Shaping a nanobody against a DUF4325 protein

The target was a DUF4325 domain-containing protein from Candidatus Nitrosocosmicus oleophilus, possibly one domain of it: MIAIHVIFIRDFISEDLKIKKSAATLVEKLIEDIPSNDIIIDFSNVNSITPEFVHQYLISKRKIKKEIHEVNLPSYVESIISKAQKSIKVT

The starting nanobody, numbered sequentially along its chain, was: EVQLVESGGGLVQPGGSLRLSCAASGGTISTYLMGWFRQAPGKEREFVAAIRASGGRTAYADSVKGRFTISADNSKNTAYLQMNSLKPEDTAVYYCAKIQSNYNDDWGQGTLVTVSS

In silico complex, binder last:
Amino acid sequence: MIAIHVIFIRDFISEDLKIKKSAATLVEKLIEDIPSNDIIIDFSNVNSITPEFVHQYLISKRKIKKEIHEVNLPSYVESIISKAQKSIKVT
Amino acid sequence: EVQLVESGGGLVQPGGSLRLSCAASGGTISTYLMGWFRQAPGKEREFVAAIRASGGRTAYADSVKGRFTISADNSKNTAYLQMNSLKPEDTAVYYCAKIQSNYNDDWGQGTLVTVSS
């Protein structure tokens, strides 16, 4: 049975999400290898997220075909995502 | 844009059961990943359960596995959360949501569940 897969990002990386390579590794290696097509990434209990991490995270998401769903995003991260999407490609 | 309306909350004794409903309009749930979340006073909102309505695939938080069951009735455009063996720590406002790939989830207004003697 293939279930929806839930990942707590703090547990897989860190409470402080700063390093671009960590974002790329999570998405392009770890998540890509999970045998579920629906991945929920729970951002609970994360202390900080940098724009550099978010930018790489978004770039890496575009390289894989899975449906990645973010939940419990801190509100300040939403503005970081909006700015990063504009700089990557916005239509 | 989808509107979600939760119902079915109330006061229940420990060990009791409730069924929450999430009626959707403005969209068709059979194409959605639907979820339930809860927020107790003074705590962050936590994930409870999710269902991919088109295939019935589910996920549950560890704290509710075996006690809660999420389901979808696509003909009624409604998701459900069956809550059995309720405990005082299940007391919270329960929210249903359309969980989306780009952080722009649609949420209901919430329904209060109180588990108390």
């Amino acid at each position: 049975m293939i279930a929806i897969h839930v990942i707590f990002i703090r547990d897989f990386i860190s409470e402080d999400l700063k390093i671009k390579k960590s974002a790329a590794t999570l998405v392009e290696k770890l998540i890509e290898d999970i045998p579920s097509n629906d991945i929920i990434i729970d951002f609970s209990n994360v202390n900080s997220i940098t724009p550099e991490f978010v930018h790489q995270y978004l770039i890496s998401k575009r390289k894989i075909k899975k449906e990645i769903h973010e939940v419990n995003l801190p509100s300040y991260v939403e503005s970081i995502i909006s700015k990063a999407q504009k700089s990557i490609k916005v239509t | 844009e989808v509107q979600l309306v939760e119902s079915g909350g109330g006061l229940v004794q420990p060990g009791g059961s409730l069924r929450l409903s999430c009626a959707a309009s403005g969209g068709t749930i059979s194409t959605y990943l639907m979820g339930w979340f809860r927020q107790a006073p003074g705590k962050e909102r936590e994930f409870v359960a999710a269902i991919r309505a088109s295939g019935g695939r589910t996920a549950y938080a560890d704290s509710v596995k075996g006690r809660f069951t999420i389901s979808a009735d696509n003909s009624k455009n409604t998701a459900y959360l069956q809550m059995n063996s309720l405990k005082p720590e299940d007391t919270a406002v329960y929210y249903c949501a359309k969980i989306q790939s780009n952080y722009n989830d649609d949420w209901g207004q919430g329904t209060l569940v109180t588990v108390s003697s």

The target site combined an N-terminal stretch around Ile4 and Val6, strands bearing Asp38, Ile40 and Glu67 to Val71, and a loop and helix from Asn72 to Gln85. All structures and outcomes here were computer predictions of binding, not measurements. Each candidate was built on the running best and compared with it.

The first candidate, R52H/T58M, altered CDR2, where Arg52 formed salt bridges with target Asp38 and Glu67, and Thr58 grazed Ala3 and Ile4. The pair was expected to hurt, and no reliable pose emerged. Histidine, short and mostly neutral, probably could not replace arginine between these acids, though methionine may have contributed.

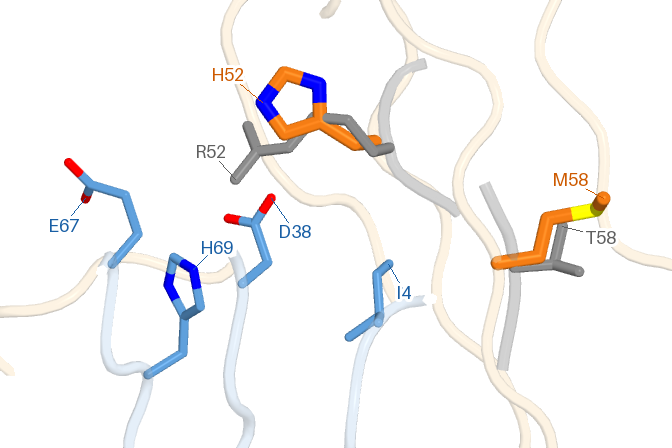
R52H/T58M near target Asp38, Glu67 and Ile4, with old side chains gray, new ones orange and target residues blue. Each close-up shows one of several predicted models, with close polar atoms joined by dashes; the text goes by what most predictions agree on, which may be fewer bonds.

Next, A50V/R52Y/A59W replaced the same arginine, Ala50, which brushed target Ile4 and Ile40, and Ala59, which rested on Ile4. These changes were expected to hurt, leaving the placement uncertain. Lost charge and added bulk were both plausible causes.

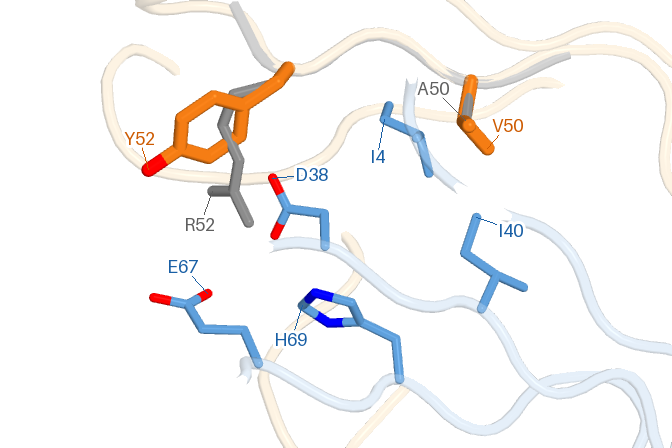
R52Y and A50V near target Ile4, Asp38, Ile40 and Glu67.

In R57Q/Y103R, Arg57 had skimmed target Ile2 and Ile4, while Tyr103 in CDR3 had lain against Leu58, Glu70, Leu73, Ile81 and Gln85. This candidate was expected to help and became the running best. Gln57 packed against Met1 and Ile4, and Arg103 against Glu78. Binder Gln100 and Asn102 gained hydrogen bonds to Glu70, and Asn102 also to Lys61. A better-seated CDR3 may have outweighed the lost aromatic packing.

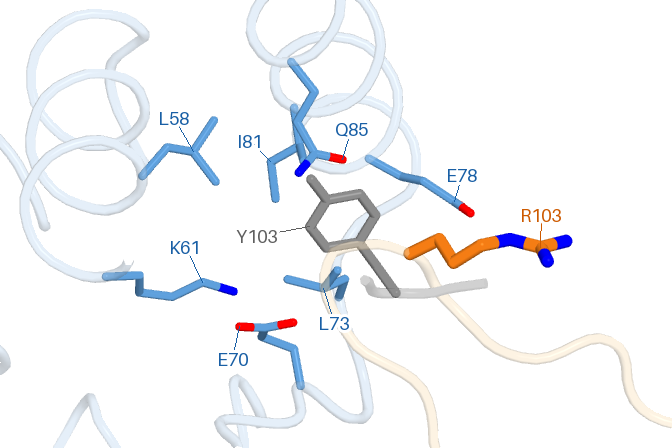
Y103R near target Glu70, Leu73, Glu78 and Ile81.

Q57L/A59V/N104D changed Gln57 and Ala59, both on target Ile4, and Asn104, which hydrogen-bonded to the backbone of Asn72 and Leu73 and, through its own backbone, to Glu78. It was expected to hurt badly, and the binder found no dependable position. Aspartate lacks asparagine's side-chain donor and may have been repelled by Glu78.

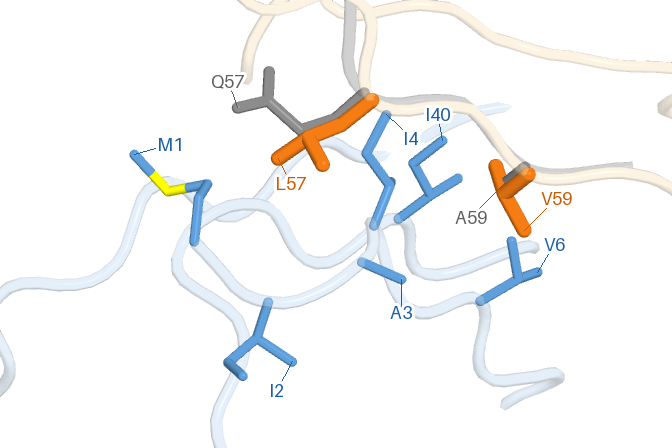
Q57L and A59V near target Met1, Ile4 and Val6.

R52K/S101T/N102K involved Arg52, now paired with target Asp38 alone; Ser101, bonded to the Ile68 backbone; and Asn102, which touched Lys61, Glu70, Ile81 and Gln85. The expected harm was large. Lys52 kept the salt bridge, but Thr101 made only glancing contact, Lys102 approached target Lys89, and binder Asp105 approached Glu78. These like charges, with hydrogen bonds lost from Gln100 and Asn104, suggested trouble in CDR3.

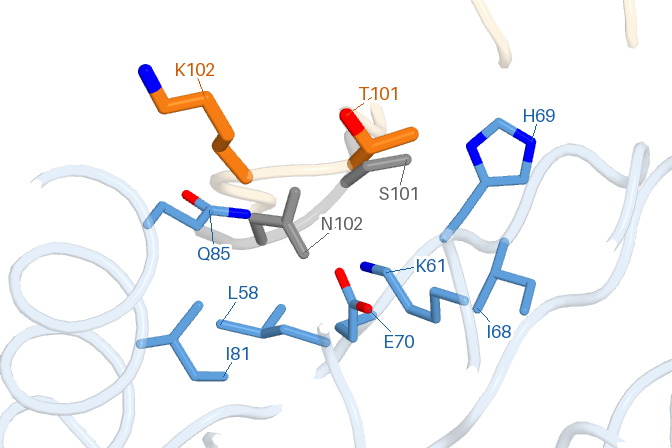
N102K and S101T near target Lys61, Ile68, Glu70 and Gln85.

With R52T/A59D, the residues replaced were the arginine at target Asp38 and the alanine on Ile4. This was expected to hurt severely, and gave no trustworthy pose. Removing a charge partner and setting an acid against a hydrophobic surface could each have been costly.

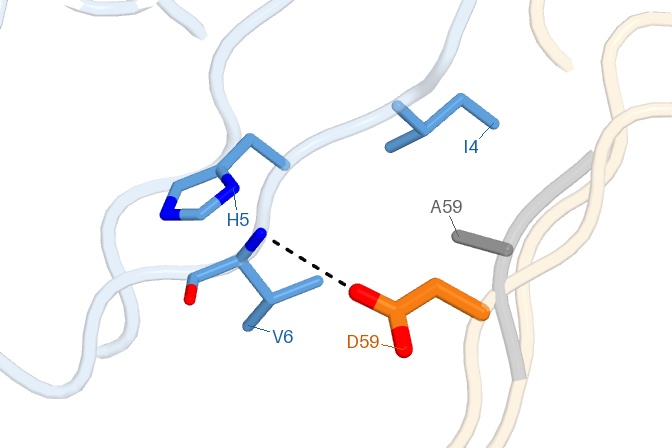
A59D near target Ile4, His5 and Val6.

Q57I/N104L put aliphatic side chains in place of Gln57, on target Met1 and Ile4, and Asn104, at the Asn72–Leu73 backbone. It too was expected to hurt greatly, with no convincing complex. Leucine's side chain cannot hydrogen-bond, which may have loosened the loop.

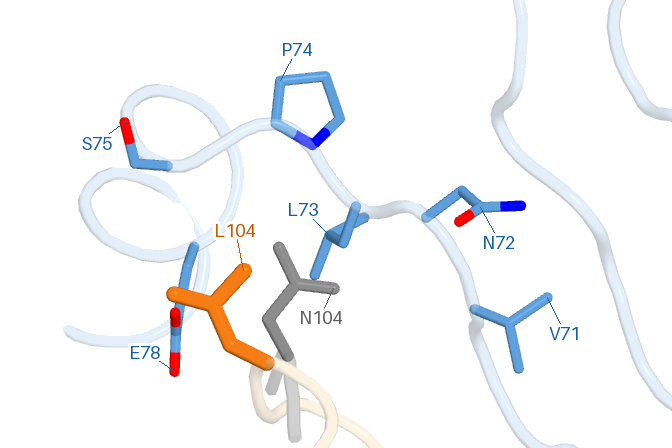
N104L near target Asn72, Leu73 and Glu78.

R52Y/S101L/N102P exchanged the partner of target Asp38 and the residues bonded to Ile68, Lys61 and Glu70. A heavy loss of binding was expected, and the pose was unresolved. Neither tyrosine nor leucine could reproduce the old polar contacts, and proline may have distorted CDR3.

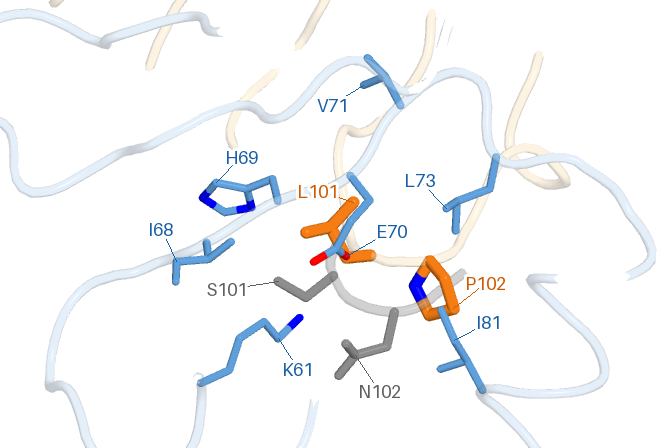
N102P and S101L near target Lys61, Ile68 and Glu70.

Q57W/I99L/N104V revisited Gln57 and Asn104, at target Ile4 and Leu73 respectively, and added Ile99, which lay on His69 and Val71. The trio was expected to hurt considerably, and no secure pose was found. Tryptophan may have crowded the N-terminus, while valine gave up asparagine's side-chain bonds.

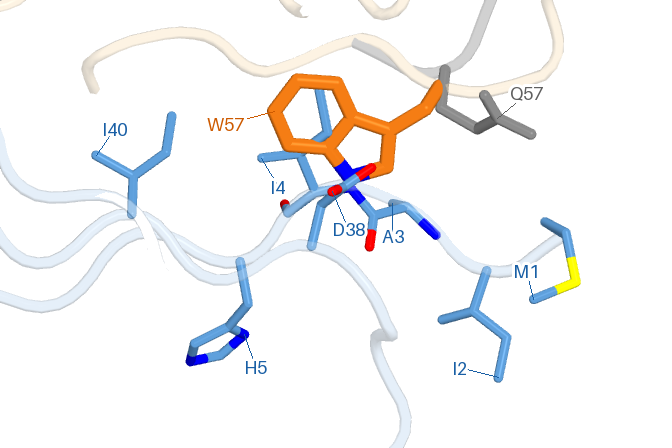
Q57W near target Met1, Ile2 and Ile4.

L33N/I99L/N104Y combined those CDR3 positions with CDR1's Leu33, which covered target Ile4, Ile40 and His69. Again the changes were expected to hurt badly, without a credible placement. Asparagine probably suited that largely nonpolar patch poorly, and tyrosine may have been too large at 104.

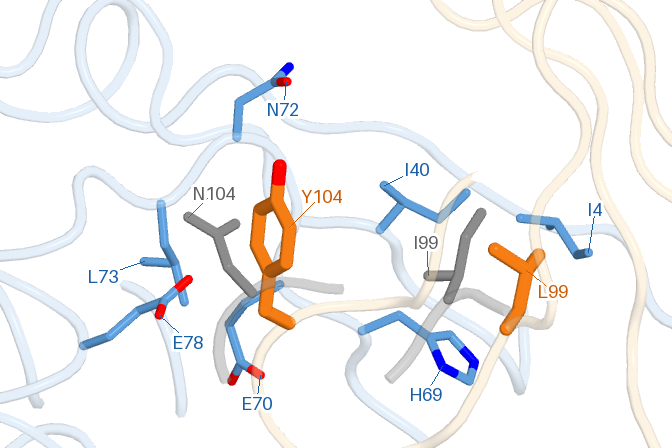
N104Y and I99L near target His69, Asn72 and Leu73.

I99L/S101P replaced Ile99, on target His69 and Val71, and Ser101, bonded to Ile68. Expected to help, both changes were carried forward. Leu99 stayed on His69, Pro101 met Glu67, and Arg103 formed salt bridges with Glu70 and Glu78, although Gln100 and Asn102 lost hydrogen bonds. Proline may have stiffened the loop in a shape that presented the arginine well. Leu99 was evidently tolerable, pointing to its companions in the two preceding candidates.

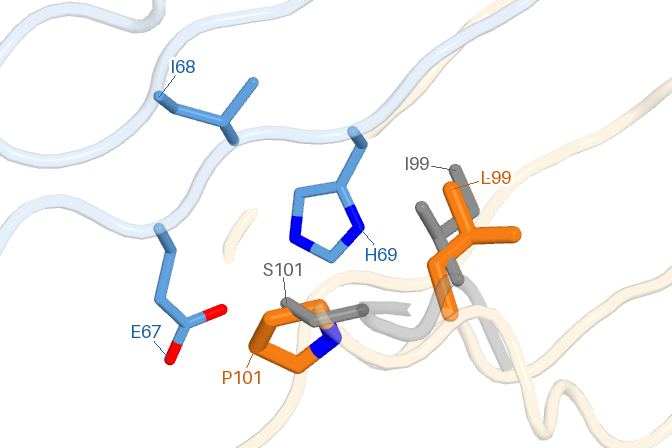
S101P and I99L near target Glu67, Ile68 and His69.

In I51M/L99D, Ile51 had scarcely reached target Ile4, and Leu99 had leaned on His69. The pair was expected to hurt markedly and yielded no reliable arrangement. Burying a carboxylate in place of leucine was a likely cost, though Met51 could also have disturbed CDR2.

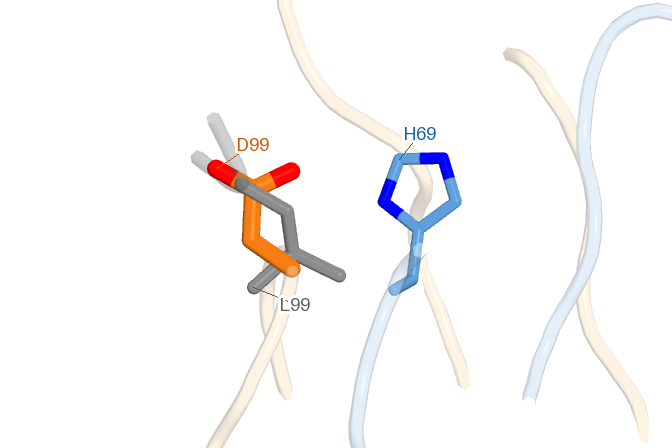
L99D beside target His69.

Q57L/Q100N/R103T changed Gln57, now along target Ile2 to Ile4; Gln100, grazing His69; and Arg103, paired with Glu70 and Glu78. Binding was expected to suffer greatly. Leu57 kept Ala3 and Ile4, Asn100 made a backbone hydrogen bond to His69, and Thr103 touched Glu70 and Leu73 and bonded to Gln85. These contacts apparently could not make up for the missing salt bridges.

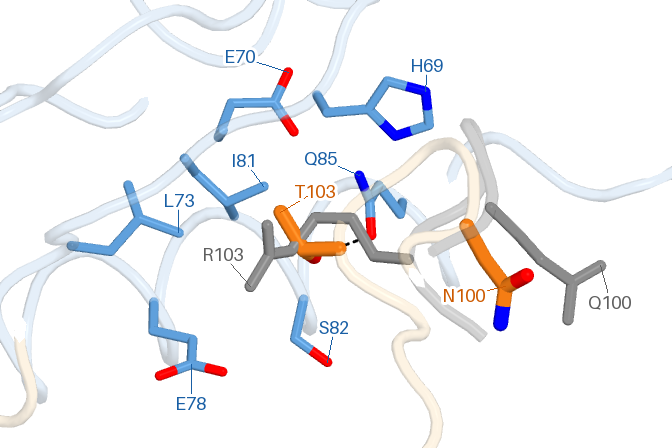
R103T and Q100N near target His69, Glu70, Glu78 and Gln85.

For T58V/A59V/N104D, Thr58 had brushed target Ile4, Ala59 had packed against it, and Asn104 no longer had a stable contact. The combination was expected to help and became the running best. Val59 reached both Ile4 and Val6, plausibly filling that hydrophobic patch better, and framework Glu44 gained a hydrogen bond to Ser75. Val58 still only grazed Ile4, and Asp104 stayed free. A59V and N104D had earlier accompanied a large predicted loss, perhaps because Asn104 then had bonds to lose, or because Q57L came with them.

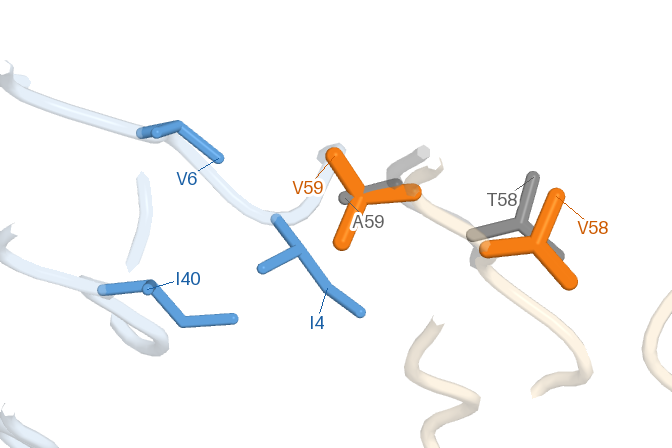
A59V and T58V near target Ile4, Val6 and Ile40.

G55I/N102L altered Gly55 and Asn102, in faint contact with target Met1 and Gln85 respectively. It was expected to hurt substantially. Ile55 skimmed Met1 and Ile2, Leu102 made a backbone hydrogen bond to Gln85, and Gln57 traded Met1 for Ala3. The contacts did not explain the loss; replacing a flexible glycine may have strained the loop.

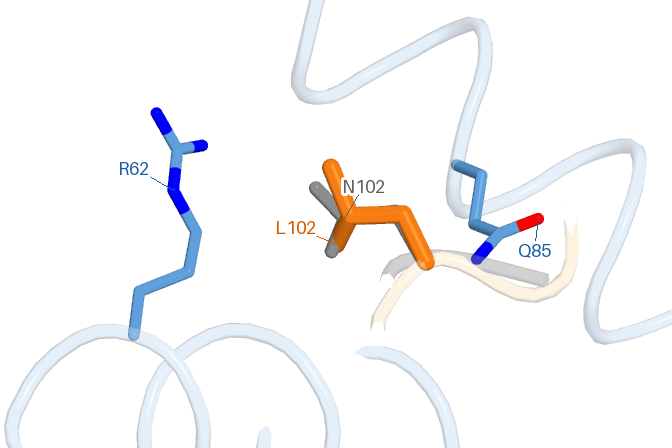
N102L near target Arg62 and Gln85.

V58G/Q100M replaced residues that only grazed target Ile4 and His69 respectively. It was expected to make little difference, and the running best stayed. Gly58 made no lasting contact, Met100 remained marginal, and Gln57 lost its packing on Met1 and Ile4, suggesting that this edge of the interface was forgiving.

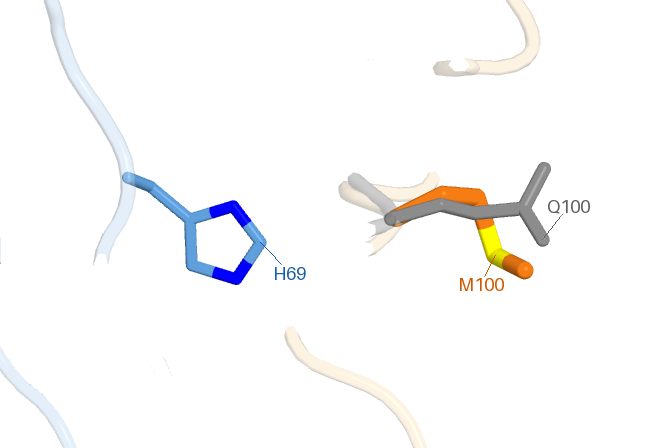
Q100M beside target His69.

The overall best came from the fourteenth candidate and carried R57Q/T58V/A59V/I99L/S101P/Y103R/N104D. It had a confidently modelled interface and was expected to bind far better than the start: EVQLVESGGGLVQPGGSLRLSCAASGGTISTYLMGWFRQAPGKEREFVAAIRASGGQVVYADSVKGRFTISADNSKNTAYLQMNSLKPEDTAVYYCAKLQPNRDDDWGQGTLVTVSS

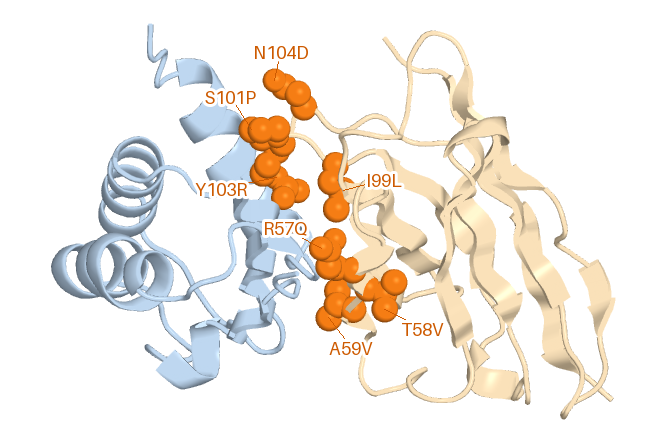
The final complex, with the target pale blue, the binder pale orange and side chains that differ from the start as orange spheres.

For this target, the predictions favored a hydrophobic center with positive charges at its sides. Binder Leu33, Val59 and Leu99 covered target Ile4, Val6 and His69, while framework Phe37 and Phe47 covered Val71 and Ile40. Arg52 met the target's Asp38 and Glu67, and Arg103 its Glu70 and Glu78. Binder Glu44 added hydrogen bonds to Ser75, and the preferred loops held glutamine at 57 and proline at 101.

Because changes always came in groups, each preference remained an inference. The predictions argued against neutral replacements for Arg52 or Arg103, polar or acidic residues at 33, 59 and 99, lysine at 102 near target Lys89, and large hydrophobic additions at 55, 57 or 102. They favored keeping Asn104 while it bonded to the target's backbone, and tolerated aspartate there once that contact had gone.